# Varying a minibinder against an Fe-S metabolism associated protein

The target was an Fe-S metabolism associated domain-containing protein from Gammaproteobacteria.

Target sequence: MTGLTLLMVDTDQTLQQIKQQQLPILIQTTDWQSKYRILMQLGKGVPAFTTDLQRDEFLIAGCDSKAWLLHEYHQQSGRHYWAFDSEARIIKGLVLLALCQLNGLTNTELVQINFSQLFALPGVQQNLSPSRQNGLHAVLKKLSQQAGLPG

Starting minibinder: NKEIDRLFKKALDLLKFIIEKQGLKGLDEVEDFRKKVGGLSLDEAEKLTFDIEDFSERVMNAFNEDDDEAFNAHMKFNKAVMRLRELIKELKAQ

The predicted pose of the binder on its target:
Amino acid sequence: MTGLTLLMVDTDQTLQQIKQQQLPILIQTTDWQSKYRILMQLGKGVPAFTTDLQRDEFLIAGCDSKAWLLHEYHQQSGRHYWAFDSEARIIKGLVLLALCQLNGLTNTELVQINFSQLFALPGVQQNLSPSRQNGLHAVLKKLSQQAGLPG
Amino acid sequence: NKEIDRLFKKALDLLKFIIEKQGLKGLDEVEDFRKKVGGLSLDEAEKLTFDIEDFSERVMNAFNEDDDEAFNAHMKFNKAVMRLRELIKELKAQ
Repeated sequence: MTGLTLLMVDTDQTLQQIKQQQLPILIQTTDWQSKYRILMQLGKGVPAFTTDLQRDEFLIAGCDSKAWLLHEYHQQSGRHYWAFDSEARIIKGLVLLALCQLNGLTNTELVQINFSQLFALPGVQQNLSPSRQNGLHAVLKKLSQQAGLPG
Repeated sequence: NKEIDRLFKKALDLLKFIIEKQGLKGLDEVEDFRKKVGGLSLDEAEKLTFDIEDFSERVMNAFNEDDDEAFNAHMKFNKAVMRLRELIKELKAQ
């Protein structure tokens, strides 16, 4: 199994655990500091890209901190999978929450997702710096493009 | 700008505190940043703000967020950086 294949499988497994275990807690958490701590914890636990996978072709333009987004469309199942890494742990945590909603979906399922709301958590967006908000918008645009949706 | 200098010193004091409290690396870089504070043009202040935020993100990869005192300091650091960006933007718009 290649390093890239291992990353994609490990990422999908971790995203399912996050979706089941941490996402409900984060939705119910009301204060910003507690949400921020959970997001930092999520960014710690997900597989990082090894140096050989930190390729320029995966870099997201427009992020102040380096971020890599890998996308695979599996033709046999018709399902989309992503892996993400970032130098900023808070960004990594937020993108992983978005990927929990997207990973493994088909084209038919993806067209029903409101991509503009993927990073919308109560209290989070109001407390992010403009540079971090811009980075998240760049990731959202890339995800939308890779999902084959109109930009 | 006297408020810009104050915010830089606050942000760097908070980073130093976190680094020392958790045994992280980066004290030399904090002191290098501290030497750059004072008498900055708005463009220089903007660049220093970006450089400090970028450095802090690398430091925070090893950060233990379960240490409440250090976590509170990190949240105060984030607020100081946000205020720096807002103030520099306001002053450049004049």

All structures and outcomes here were computed rather than measured, and real binding may differ.

## Design 1: Arg85→Tyr

The takeaway for Arg85→Tyr was that predicted binding improved greatly. On the binder's fourth helix, arginine had only grazed target Asp64, Pro130 and Ser131, whereas tyrosine rested against Ser129 and Pro130. A flat ring probably suited this proline-containing patch better than a flexible, charged chain. This design became the parent, the base for further mutations.

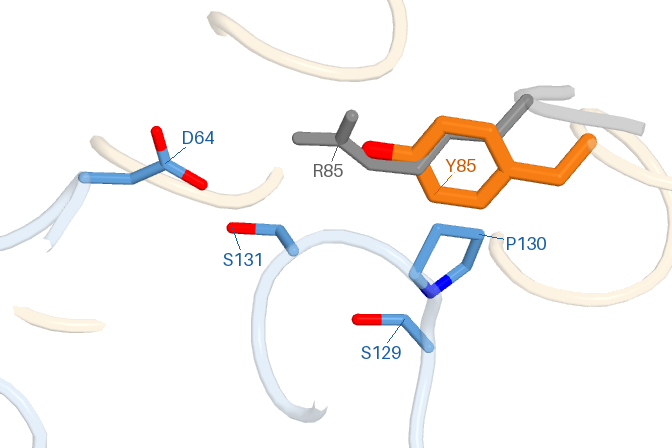
Arg85→Tyr, with the old side chain gray, the new one orange, and target Asp64, Ser129, Pro130 and Ser131 blue. Throughout, dashed lines are the polar contacts of just the one model drawn; the text counts only contacts that most of the models share.

## Design 2: Phe50→Tyr and Glu57→Lys

Phe50→Tyr and Glu57→Lys, when placed in the parent's third helix, shifted predicted binding unfavorably. Tyrosine sat more loosely against target Asp64 and Ser131. Lysine gave up glutamate's contact with target Ala88 and replaced a salt bridge to Arg132 with a like charge. Repulsion was a plausible cause, though neither mutation was tested alone.

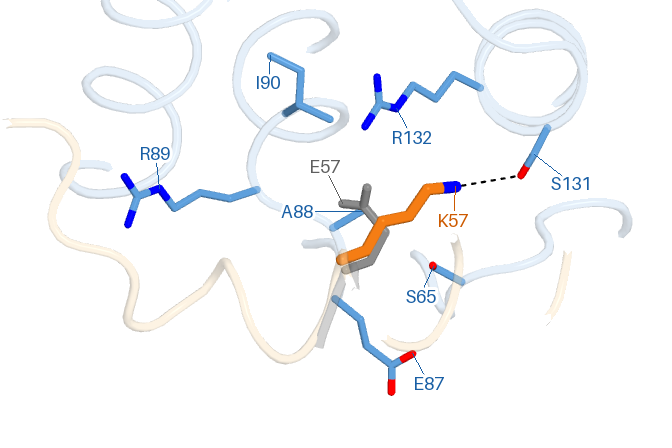
Glu57→Lys near target Ser65, Ala88 and Arg132.

## Design 3: Met60→Gln and Phe71→Tyr

What Met60→Gln and Phe71→Tyr did, basically, was reduce predicted binding. Binder position 60 kept its backbone hydrogen bond to target Arg89. On the fourth helix, tyrosine hydrogen-bonded to the backbone of target Gln33 and Arg37 but lost phenylalanine's packing against Gln33 and Tyr36. Binder His74 also lost its hydrogen bond to Tyr36, so the new contacts may not have repaid those surrendered.

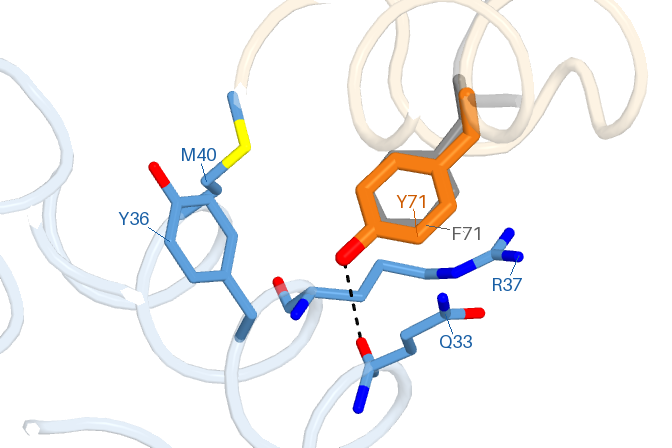
Phe71→Tyr beside target Gln33, Tyr36, Arg37 and Met40.

## Design 4: Asp54→Val and Glu57→Asp

The model said Asp54→Val and Glu57→Asp strengthened the interface. On the third helix, valine traded a hydrogen bond to target Ser65 for packing against target Asp64. The shorter acid at 57 picked up that hydrogen bond while retaining the Ala88 contact and Arg132 salt bridge. The pair seemed to divide the work well, and both entered the parent.

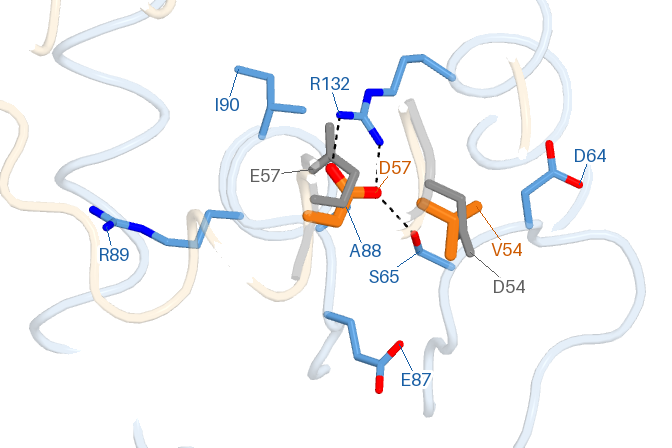
Asp54→Val and Glu57→Asp near target Asp64, Ser65, Ala88 and Arg132.

## Design 5: Glu53→Trp

What Glu53→Trp produced was weaker predicted binding. This third-helix glutamate had formed a hydrogen bond with target Ser129 and a salt bridge with Arg132. Tryptophan lay against Ser129 and Pro130 instead, and hydrogen bonds from binder Asp57, Met60 and Asn78 disappeared. Extra packing apparently could not replace these polar links.

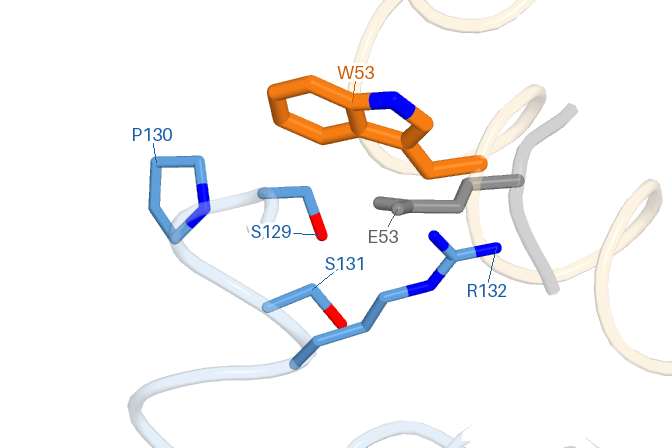
Glu53→Trp beside target Ser129, Pro130, Ser131 and Arg132.

## Design 6: Phe8→Leu and Ser56→Thr

For Phe8→Leu and Ser56→Thr, the takeaway was that predicted binding held steady. These positions, on the binder's first and third helices, had no lasting target contact before or after, which probably explained the tolerance despite some contacts lost elsewhere. Neither mutation was kept.

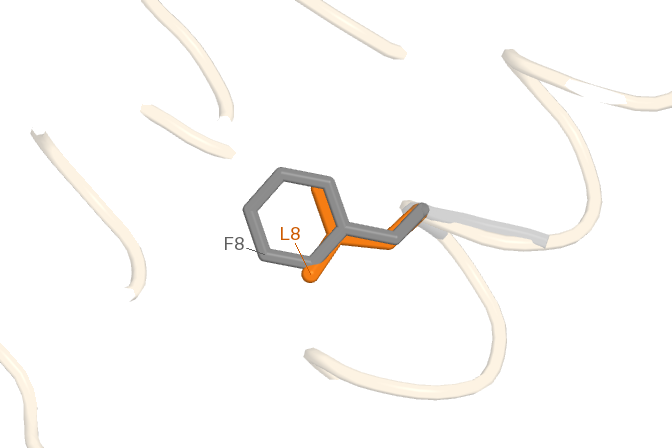
Phe8→Leu, with no target residue close enough to draw.

## Design 7: Asn64→Thr and Met75→Glu

Placed in the parent, Asn64→Thr and Met75→Glu shifted modelled binding unfavorably. In the binder's loop, threonine gained a backbone hydrogen bond to target Lys44, but its neighbors lost theirs to Arg89 and Arg37. On the fourth helix, glutamate hydrogen-bonded to target Gln33 but gave up methionine's packing against Tyr36. Either disturbance could have been responsible.

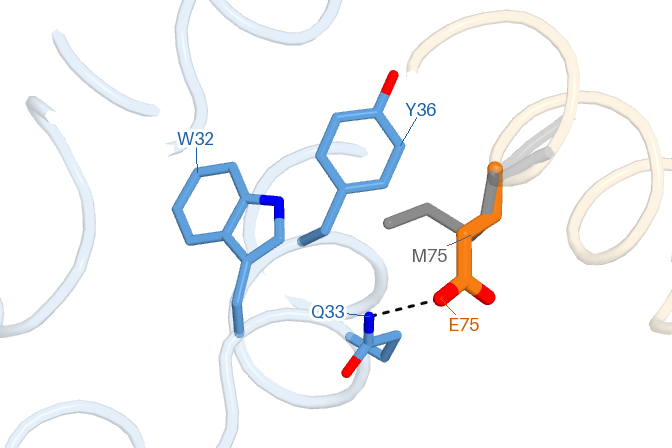
Met75→Glu beside target Trp32, Gln33 and Tyr36.

## Design 8: Asn72→Gly and Met75→Gln

Asn72→Gly and Met75→Gln basically left predicted binding as it was, and the parent stayed. Glycine removed a fourth-helix hydrogen bond to target Gln33, while glutamine preserved methionine's packing against Gln33 and Tyr36. Binder position 75 thus seemed to accept a neutral polar side chain that maintained this fit.

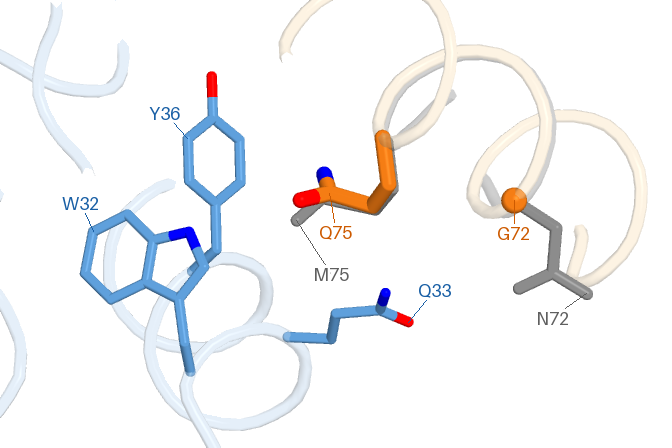
Asn72→Gly and Met75→Gln near target Trp32, Gln33 and Tyr36.

## Design 9: Phe50→Tyr and Met82→His

The model said Phe50→Tyr and Met82→His left the interface about as strong, and neither was retained. Tyrosine kept phenylalanine's contact with target Ser131. On the fourth helix, methionine had nestled against target Asn127, Leu128 and Ser129, a stretch histidine only brushed. The contacts did not explain why this loosening was tolerated.

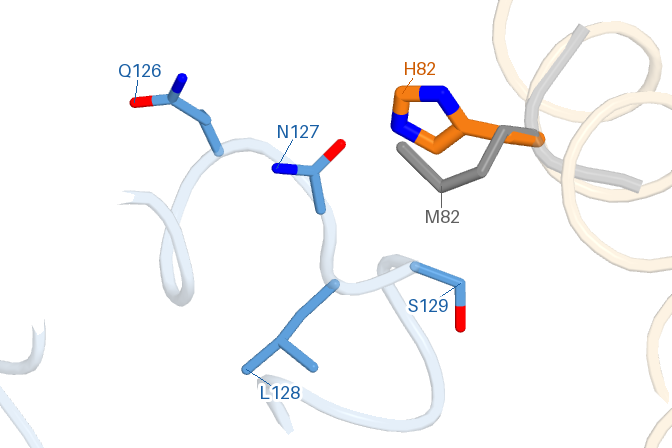
Met82→His beside target Gln126, Asn127, Leu128 and Ser129.

## Design 10: Glu65→Leu and Asp68→Glu

What Glu65→Leu and Asp68→Glu produced was essentially unaltered predicted binding. In the binder's loop, leucine lost salt bridges to target Lys44 and Arg89 but kept the backbone hydrogen bond to Arg37 and gained packing against Met40, perhaps in compensation. The longer acid at binder position 68 still paired with Arg37. The parent remained unchanged.

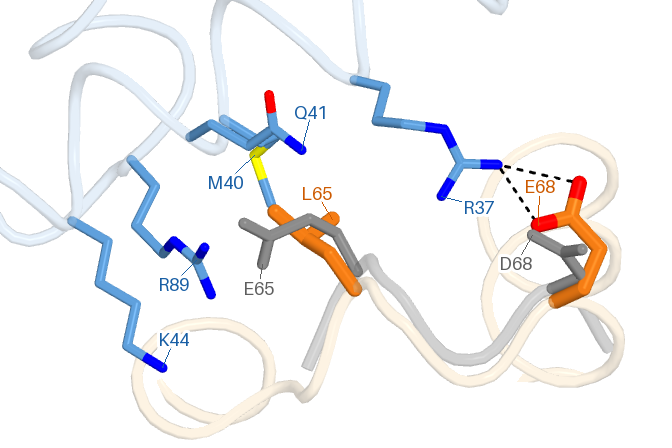
Glu65→Leu and Asp68→Glu near target Arg37, Met40, Lys44 and Arg89.

## Design 11: Asp57→Glu and Phe63→Trp

The takeaway for Asp57→Glu and Phe63→Trp was that predicted binding deteriorated. Glutamate kept aspartate's partners, and tryptophan in the binder's loop added packing against target Met40. Binder Met60 lost its backbone hydrogen bond to target Arg89, but other contacts formed nearby, leaving no clear explanation for the decline.

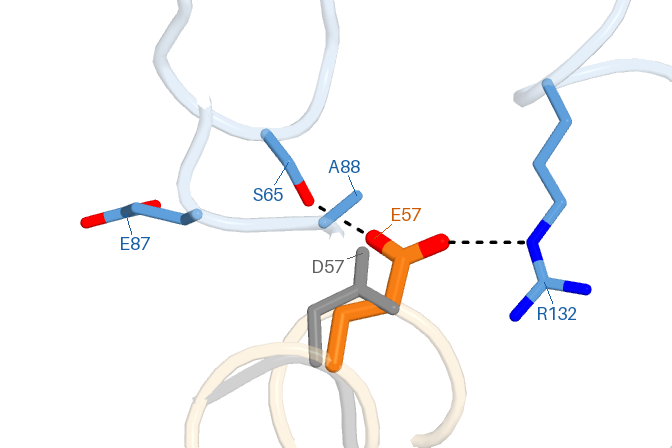
Asp57→Glu beside target Ser65, Glu87, Ala88 and Arg132.

## Design 12: Asp57→Leu and Glu65→Ser

Asp57→Leu and Glu65→Ser, once in the parent, shifted predicted binding sharply for the worse. Leucine touched target Ala88 and Arg132 but could form neither aspartate's salt bridge nor its hydrogen bond. In the loop, serine retained only the backbone bond to target Arg37. Because design 10 had tolerated losing the loop's salt bridges, suspicion fell on position 57, although lost loop packing may have contributed.

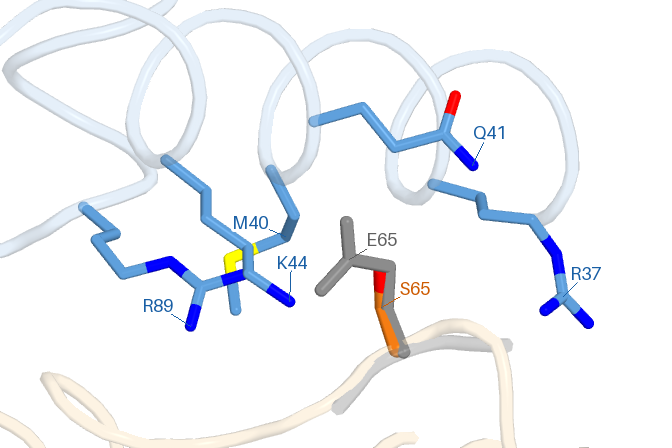
Glu65→Ser near target Arg37, Gln41, Lys44 and Arg89.

## Design 13: Glu53→Arg and Asp57→Leu

What Glu53→Arg and Asp57→Leu did was greatly reduce predicted binding. Arginine found a salt bridge to target Asp64 and hydrogen-bonded to Ser129 and Ser131, while leucine kept only the Ala88 contact. Target Arg132, however, lost both acidic partners and acquired a positive neighbor, which probably outweighed the gains.

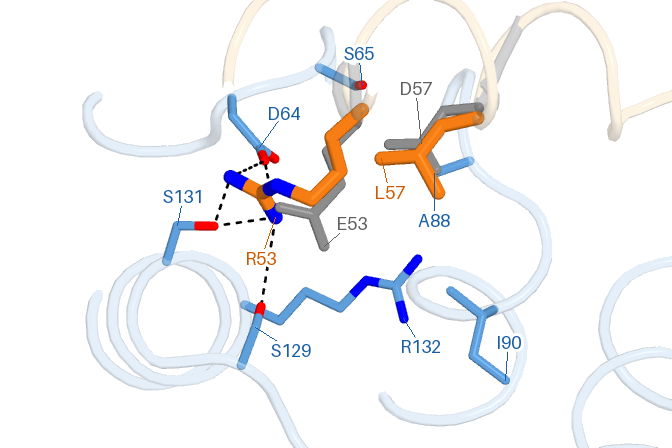
Glu53→Arg and Asp57→Leu near target Asp64, Ala88, Ser129 and Arg132.

## Design 14: Phe50→Thr and Asn61→Gln

According to the model, Phe50→Thr and Asn61→Gln strengthened the interface. On the third helix, position 50 moved its packing from target Ser131 to Asp64. Asparagine had scarcely reached target Arg89, whereas glutamine lay against Glu87 and hydrogen-bonded to its backbone. The extra reach may have helped, but the credit belonged to the pair, and both entered the parent.

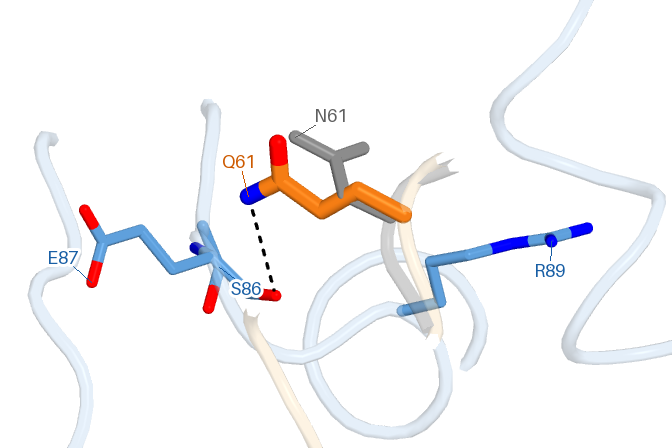
Asn61→Gln beside target Ser86, Glu87 and Arg89.

## Design 15: His74→Glu

His74→Glu produced about the same predicted binding and was not kept. On the fourth helix, glutamate reproduced histidine's hydrogen bond and packing with target Tyr36. Those interactions seemed to matter more than whether a ring or an acid supplied them.

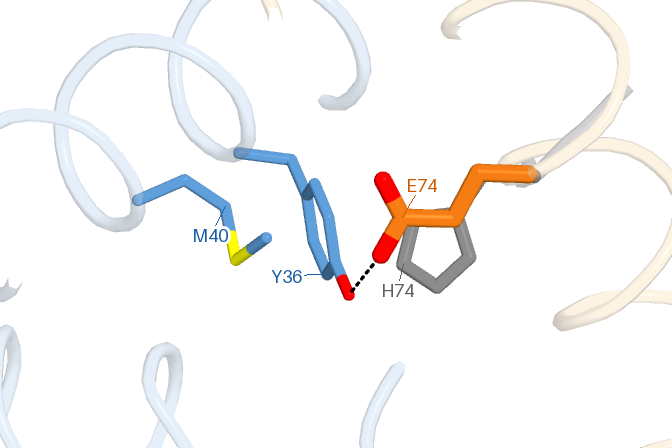
His74→Glu beside target Tyr36 and Met40.

## Design 16: Glu65→Gln

For Glu65→Gln, the takeaway was that expected binding held steady, so the parent stayed. Glutamine replaced the loop's salt bridges to target Lys44 and Arg89 with a hydrogen bond to Arg89, keeping the Arg37 and Gln41 contacts. This single mutation suggested that the charge here was dispensable.

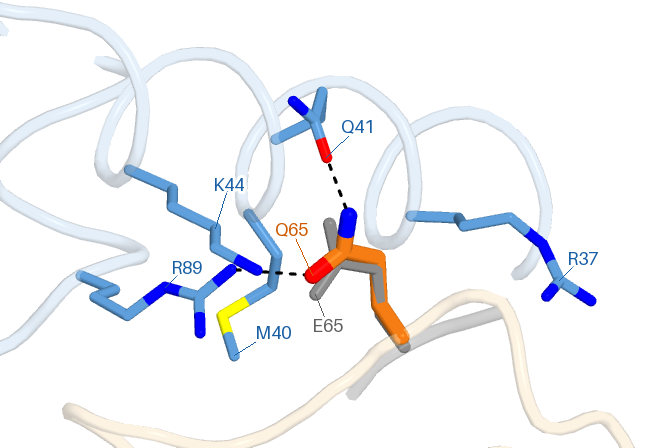
Glu65→Gln near target Arg37, Gln41, Lys44 and Arg89.

## Design 17: Glu65→Phe and Asp66→Leu

Glu65→Phe and Asp66→Leu, when placed in the parent's loop, left predicted binding about where it was. Phenylalanine exchanged the salt bridges for contact with target Met40 and Arg89, still touching Gln41, while leucine lost aspartate's hydrogen bond to Gln41. Nonpolar packing may have offset the polar losses. Neither mutation was carried forward.

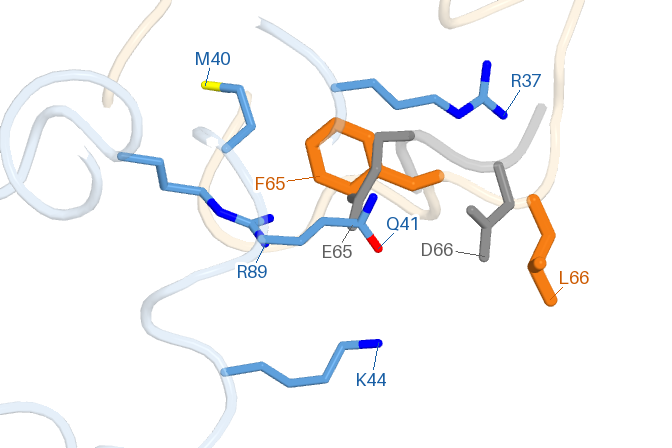
Glu65→Phe and Asp66→Leu near target Met40, Gln41 and Arg89.

## Design 18: Glu65→Asp

What Glu65→Asp did, basically, was leave predicted binding as it was. The shorter acid still reached target Lys44 and Arg89. Its packing against target Arg37 disappeared, as did binder Asp66's hydrogen bond to target Gln41, apparently at little cost. The parent was retained.

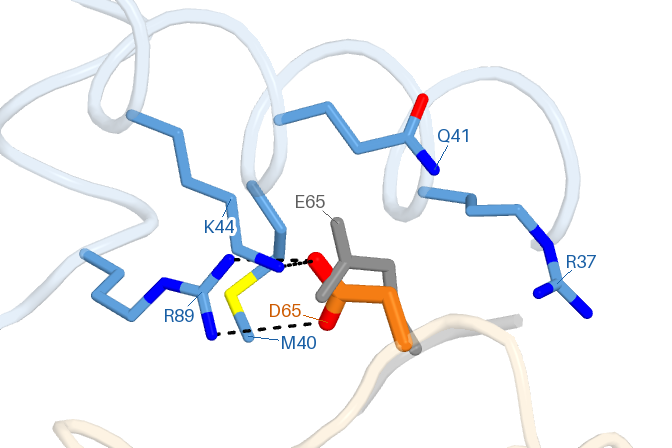
Glu65→Asp near target Arg37, Gln41, Lys44 and Arg89.

## What this target wants from a binder

Design 14 was the best overall, with far better predicted binding than the start. It carried Phe50→Thr, Asp54→Val, Glu57→Asp, Asn61→Gln and Arg85→Tyr.

Final minibinder: NKEIDRLFKKALDLLKFIIEKQGLKGLDEVEDFRKKVGGLSLDEAEKLTTDIEVFSDRVMQAFNEDDDEAFNAHMKFNKAVMRLYELIKELKAQ

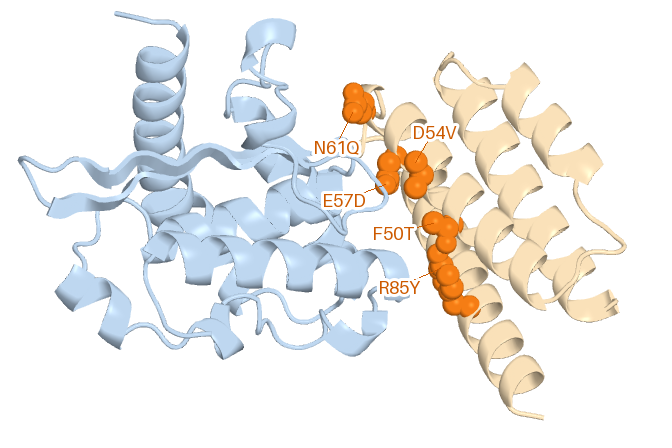
The final complex, with the target pale blue, the binder pale orange and side chains differing from the start as orange spheres.

On the binder's third helix, the predictions favored acids at 53 and 57 facing target Arg132. Aspartate at 57 did well alongside valine at 54, as did threonine at 50 with a glutamine at 61 that reached the backbone of target Glu87.

On the fourth helix, they favored tyrosine at 85 against target Ser129 and Pro130, the clearest gain from a single mutation. They also favored packing against target Gln33 and Tyr36, supplied by phenylalanine at 71 and methionine or glutamine at 75. Binder loop position 65 accepted acidic, amide or hydrophobic side chains that still touched target Gln41.

The predictions argued against replacing the acids at 53 and 57 with positive or hydrophobic residues and, more tentatively, against loosening the packing on target Tyr36. Every design that removed a salt bridge to target Arg132 was predicted to bind worse than its parent.